Substitutions in an antibody Fv against a peptidase A2 domain-containing protein

The target is the peptidase A2 domain-containing protein of Iris pallida, possibly a single domain of it.

Target sequence: MDLQDSACSGAMPNIVFTPQDMLIKTNLHDRPLYYTGYIGDVKVDRMHIDPGSSISIIPKGLLHHLRIPMHRLTPTSTAISGFNSGRSYPIGKIRLKYQIGDLQSEVTCYVIDADTSYNILLGRLWIHDYMIVPSTLHQYFKYVDKLGFVKTEFADIDPFKGVESYY

Starting Fv, numbered sequentially along each chain: VH: QVQLVQSGAEVKKPGASVKVSCKAFGYISNDVPMHWVRQAPGQGLEWVGWIALWFGATNYAQKFQGRVTMTRDTSISTAYMELSRLRSDDTAVYYCARSRSPGTGWAIWGQGTMVTVSS VL: DIQMTQSPSSVSASVGDRVTIACRASESISDDLNWYQQRPGKAPQLLIYAADTLQSGVPSRFSGSGSGTDFTLTINSLQPEDFATYYCQQTYDIPLTFGGGTKLEIK

In silico complex, binder last:
Amino acid sequence: MDLQDSACSGAMPNIVFTPQDMLIKTNLHDRPLYYTGYIGDVKVDRMHIDPGSSISIIPKGLLHHLRIPMHRLTPTSTAISGFNSGRSYPIGKIRLKYQIGDLQSEVTCYVIDADTSYNILLGRLWIHDYMIVPSTLHQYFKYVDKLGFVKTEFADIDPFKGVESYY
Amino acid sequence: QVQLVQSGAEVKKPGASVKVSCKAFGYISNDVPMHWVRQAPGQGLEWVGWIALWFGATNYAQKFQGRVTMTRDTSISTAYMELSRLRSDDTAVYYCARSRSPGTGWAIWGQGTMVTVSS
Amino acid sequence: DIQMTQSPSSVSASVGDRVTIACRASESISDDLNWYQQRPGKAPQLLIYAADTLQSGVPSRFSGSGSGTDFTLTINSLQPEDFATYYCQQTYDIPLTFGGGTKLEIK
């Protein structure tokens, strides 16, 4: 595996993450990676790409908004570790299709009954399945699409625009 | 000018493996994959797969899945295609090819490598 | 898989003639279609990409048209060097596929 992000050698330059292509032209920020995408015809904002989670998570309230009936959930015994004060148990899991920019993906999401700051959390299983390299500093991710092209998808600059919840 | 130079012709027996190299000269965009295509004598062009610089990601046509391995060595600007468990119908000229930049056609081709599989 | 059908499979023509080669996709490929020329014993050479965009250095007597499923390559005023085999290729979806080729022969 050739994972070197160092300077080019020879005639074949490496793929790099540079200060010139940062979405926010400073390192003086703490922004998470938030995206707006689609599930079916429904636009969904605050899709959080989180390398700190192994699994992907969707709150129950979003399923209701999407009009997805609870019988589509399948059982799971998987506990979610490190989620506030220890372990929690999802209601079930569901396989959903997502569109983020040009990236179409399918991922198993664990359904929780809790209020969250995100609408969807996308974890490492999704990140690795789709060959994604996220950069919170650059506020984008890079991946290779099905045709072999390296693509860049920039994060939302204002992921909470129009949210009046205030905190 | 960008140029792709492939390794020389190979003669193999059924059941063997072959590894073809494709060395790039000149500057090329690294966000574009290297494709491998083959052409049996007197036949048309058949896509084998692609390899990207991005983590060595690959995609193979289904008929080659399990028999083909594409790799690269960026330190010498070289891509490789290895085809195992060779059969007589693998006899073909194997080409590497790529576009100059995203959104354009495959303007850059290697000269081809003849692989002959005979008993 | 997207099948690419070229017609005719061969054509005989004289220097100076106008030739049109057709390529049909089994499903819409937008404008993601390339045309190549191949001389015997040589690698293919790109003529047209994105259905109608002429590759740099290719003579203006070559042109491409079409979108969706039906595409054509036109050669105006054939020259002796144009007698070769021509291939279309879709780059819309994997597996990437080529037409069966059209051999253009001198009459």

All structures and effects described here are computed predictions, and none has been confirmed by experiment.

1. Predicted affinity for the heavy Phe55→Trp + light Tyr92→Arg variant stays about the same. In CDR-H2, heavy Phe55 rests against target Val133, whereas the larger tryptophan meets target Met131, exchanging one hydrophobic partner for another. Light position 92, in CDR-L3, only grazes the target with either side chain. The starting design remains the parent, the best design so far, against which the next variant is judged.

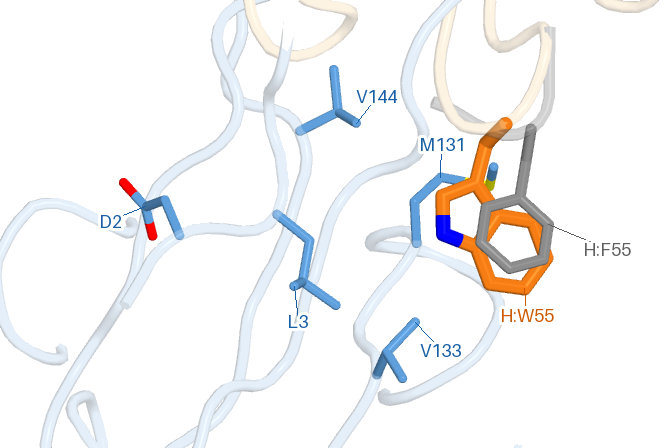
Heavy Phe55→Trp is shown with the old side chain in gray, the new one in orange, and target residues including Met131, Val133 and Val144 in blue. These views use one predicted model apiece and draw its polar contacts as dashes; only those that persist from model to model count as bonds in the text.

2. The heavy Trp50→Tyr + light Tyr92→Phe variant is expected to bind far more weakly than the parent. Heavy Trp50, in CDR-H2, lies against target Val144, Lys146, Leu147 and Gly148 and hydrogen-bonds to the Lys146 backbone. Tyrosine may be unable to reproduce that fit, but the variant cannot be placed reliably on the target, and neither substitution can be blamed alone. Both are dropped.

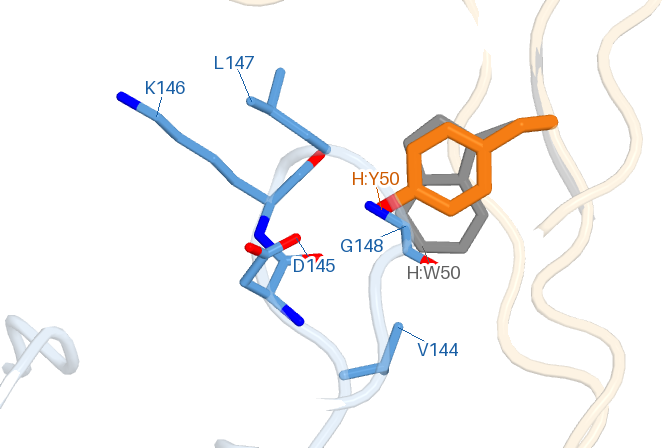
Heavy Trp50→Tyr is overlaid on the parent's pose beside target residues Val144 to Gly148.

3. For heavy Trp54→Lys + light Thr91→Phe, modelled binding deteriorates relative to the parent. Heavy Trp54 covers a largely hydrophobic target patch that includes Ile15, Phe17, Val133, Val144 and Val150, while light Thr91 merely brushes target Leu147. A charged lysine seems poorly suited to that patch, although the variant's placement is too uncertain to show which substitution does the harm. The parent is retained.

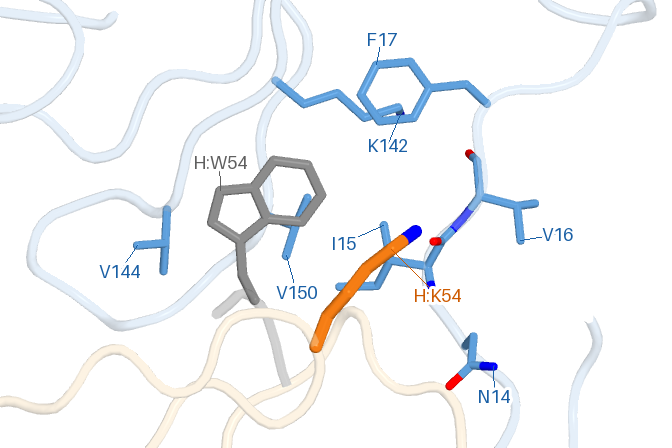
Heavy Trp54→Lys is overlaid on the parent's pose with target Ile15, Phe17, Val144 and Val150.

4. Swapping in heavy Ile28→Phe + heavy Asp31→Trp is predicted to leave the Fv a much weaker binder. Both positions lie in CDR-H1, where Ile28 contacts target Met12 and Asp31 forms a backbone-to-backbone hydrogen bond with target Val150. The added aromatic rings may crowd this loop, but no dependable structure of the complex supports that inference. Neither is kept.

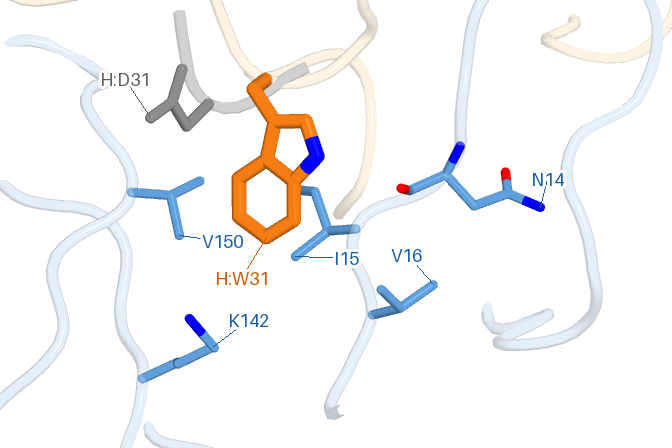
Heavy Asp31→Trp is overlaid on the parent's pose near target Ile15, Lys142 and Val150.

5. With heavy Pro102→Glu, the predicted hold on the target tightens. The proline, in CDR-H3, touches target Phe149. Glutamate preserves that contact and adds a salt bridge to target Lys151 on the same strand. The charge pair apparently outweighs both the nearby negative charge of target Asp145 and a lost contact between heavy Trp54 and target Phe17. This variant becomes the parent.

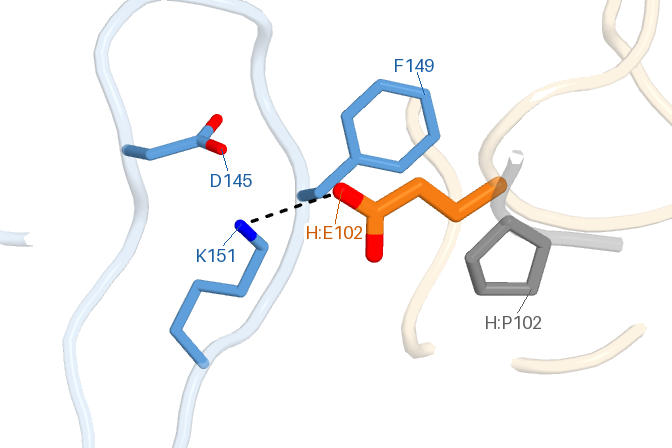
Heavy Pro102→Glu is shown with target Asp145, Phe149 and Lys151.

6. Predicted affinity for the heavy Asn30→Leu + heavy Ala52→Ser variant goes up. Heavy Asn30 hydrogen-bonds to the backbone of target Pro13 and Asn14, whereas leucine makes nonpolar contacts with Met12 and Ile15 in the same target loop. Heavy position 52 touches target Val144 before and after. Nearby, heavy Phe55 takes over target Tyr143 and Val144 from heavy Trp54 and also reaches target Lys142. Hydrophobic packing may more than repay the lost hydrogen bonds, but the two substitutions are not tested separately. Both are carried forward.

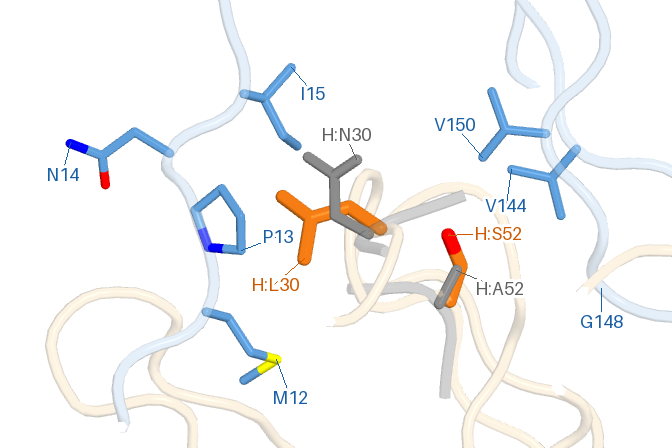
Heavy Asn30→Leu + heavy Ala52→Ser are shown with target Met12, Pro13, Asn14, Ile15 and Val144.

7. The heavy Gly26→Lys variant is expected to bind on a par with the parent. This CDR-H1 glycine skims target Gly10 and Ala11, and the lysine finds no lasting partner, which probably explains the lack of effect. Glycine stays.

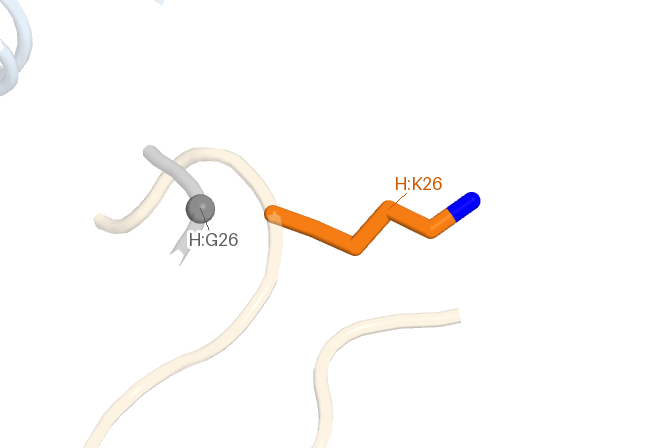
Heavy Gly26→Lys is shown with no target residue near enough to be drawn.

8. For heavy Asp31→Trp on its own, modelled binding deteriorates. The backbone hydrogen bond to target Val150 survives and the tryptophan also reaches target Ile15, yet the Fv shifts on the target. The bulky ring seems to fit only at a cost to the overall arrangement, so an added contact need not be a gain. The parent keeps aspartate.

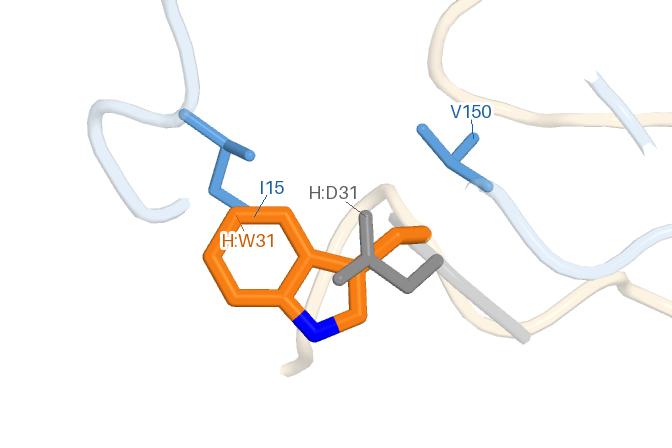
Heavy Asp31→Trp is shown with target Ile15 and Val150.

9. Swapping in heavy Trp50→Leu is predicted to make the Fv a weaker binder. Of the tryptophan's target partners, leucine retains only Leu147, and its side chain cannot hydrogen-bond to the Lys146 backbone. Heavy Asn59 now bonds to that backbone instead, while heavy Phe55 loses target Lys142 and Val150. The broad indole surface therefore appears to supply something that a replacement hydrogen bond cannot. Tryptophan is retained.

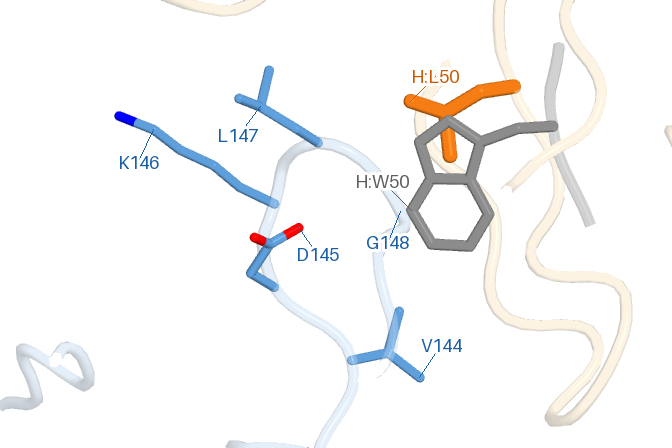
Heavy Trp50→Leu is shown beside target residues Val144 to Gly148.

10. With heavy Val32→Ser + heavy Phe55→Leu, the computed hold on the target tightens. Heavy Ser32 contacts target Phe149, as valine does. Heavy Leu55 keeps target Val133 and Val144, gives up Lys142, Tyr143 and Val150, and gains Met131. Meanwhile, heavy Trp54 recovers target Tyr143 and Val144, and heavy Leu30 picks up target Pro13. The smaller residue at heavy 55 may leave its tryptophan neighbor more room, though the serine could also contribute. This variant becomes the parent.

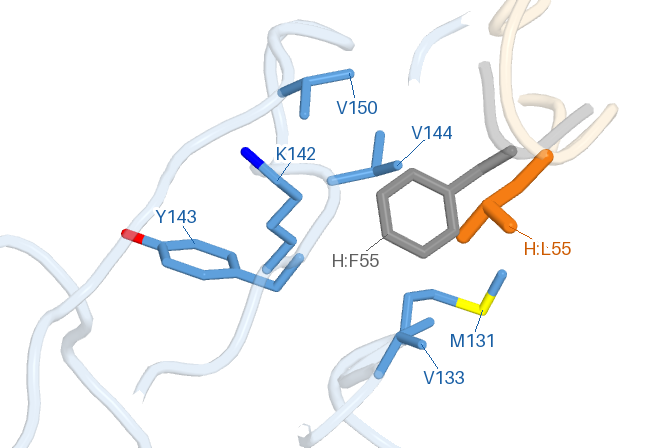
Heavy Phe55→Leu is shown with target Met131, Val133, Tyr143 and Val144.

11. Predicted affinity for the heavy Glu102→Leu variant goes down. Leucine still meets target Phe149 and removes the like-charge pairing with target Asp145, but it forfeits the salt bridge to target Lys151. Proline, leucine and glutamate all touch Phe149, so the salt bridge is the likeliest source of glutamate's advantage over the other two. Glutamate stays.

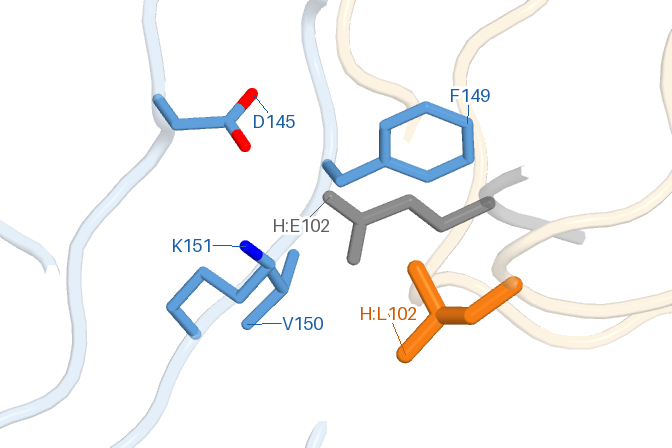
Heavy Glu102→Leu is shown with target Asp145, Phe149 and Lys151.

12. The light Ile94→Val variant is expected to bind about as well as the parent. Either side chain at this CDR-L3 position makes only glancing contact with target Lys146 and Leu147, so removing one carbon presumably alters little. The substitution is not adopted.

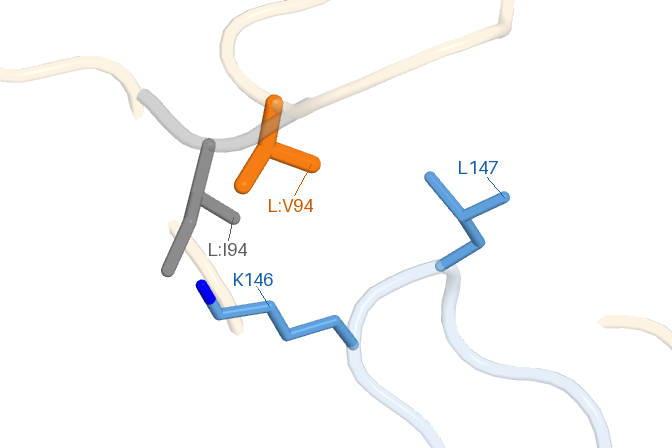
Light Ile94→Val is shown with target Lys146 and Leu147.

13. For heavy Gly26→Leu + heavy Asp31→Phe, modelled binding falls below that of the parent. Heavy Leu26 reaches target Ser9, heavy Phe31 keeps the backbone bond to target Val150, and heavy Thr74 gains target Met12. However, heavy Leu30 loses target Asn14, and both it and heavy Trp54 lose target Ile15. The result agrees with the cost of an aromatic ring at heavy 31 in variant 8, although Leu26 may share the responsibility. The parent is unchanged.

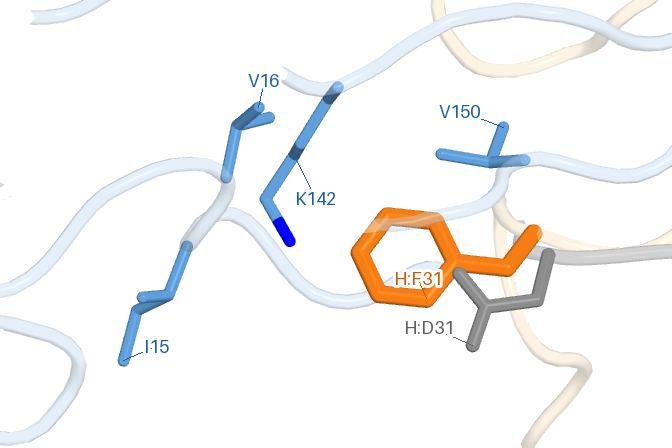
Heavy Asp31→Phe is shown with target Ile15, Val16, Lys142 and Val150.

14. Swapping in heavy Leu30→Val + light Asp93→Ser is predicted to leave the Fv a roughly equal binder. The shorter valine keeps target Ile15 but not Pro13 or Asn14. The serine gives up a salt bridge to target Lys146 and only brushes Leu147. The contacts do not explain why these losses cost so little. Neither substitution is carried forward.

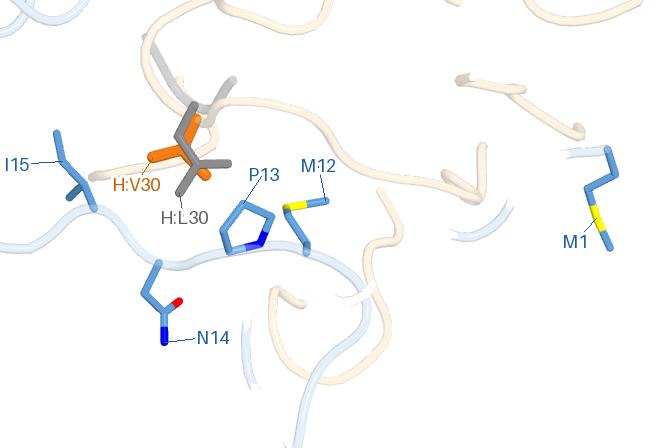
Heavy Leu30→Val is shown with target Met12, Pro13, Asn14 and Ile15.

The best design overall is variant 10, whose heavy chain carries Asn30→Leu + Val32→Ser + Ala52→Ser + Phe55→Leu + Pro102→Glu and whose light chain is unchanged. It is predicted to bind far better than the starting Fv, with moderate confidence in the modelled interface.

Final sequence: VH: QVQLVQSGAEVKKPGASVKVSCKAFGYISLDSPMHWVRQAPGQGLEWVGWISLWLGATNYAQKFQGRVTMTRDTSISTAYMELSRLRSDDTAVYYCARSRSEGTGWAIWGQGTMVTVSS VL: DIQMTQSPSSVSASVGDRVTIACRASESISDDLNWYQQRPGKAPQLLIYAADTLQSGVPSRFSGSGSGTDFTLTINSLQPEDFATYYCQQTYDIPLTFGGGTKLEIK

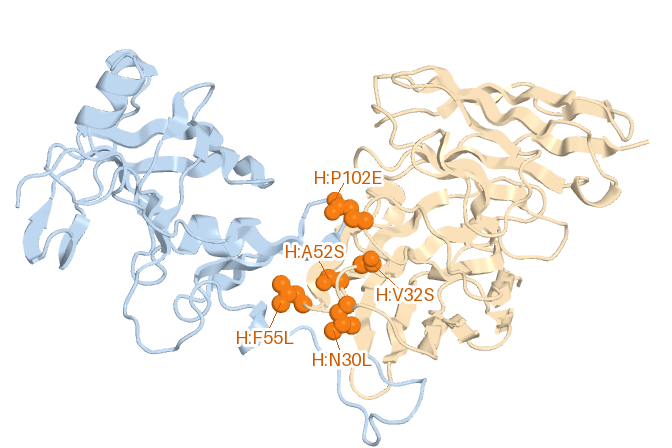
The whole final complex is shown with the target in pale blue, the Fv in pale orange, and the side chains that differ from the start as orange spheres.

Against this target, the predictions favor an interface carried mainly by the heavy chain. They favor tryptophan at heavy 50, spread over target Val144 and the Lys146 to Gly148 loop, and glutamate at heavy 102, paired with target Lys151. Tryptophan also appears to suit heavy 54, on the hydrophobic patch around target Ile15, Val133 and Val150, although its replacement is tested only in a pair. Likewise on paired evidence, the predictions favor an aliphatic residue at heavy 30, leucine at heavy 55, and small serines at heavy 32 and 52.

The changes to avoid are smaller side chains at heavy 50, loss of the negative charge at heavy 102, and probably lysine at heavy 54. Large aromatic rings are also disfavored at heavy 31, where the compact aspartate already makes the backbone bond to target Val150. At the margins, lysine at heavy 26 and valine at light 94 make little predicted difference, and even the salt bridge from light Asp93 appears dispensable in the one combination tried.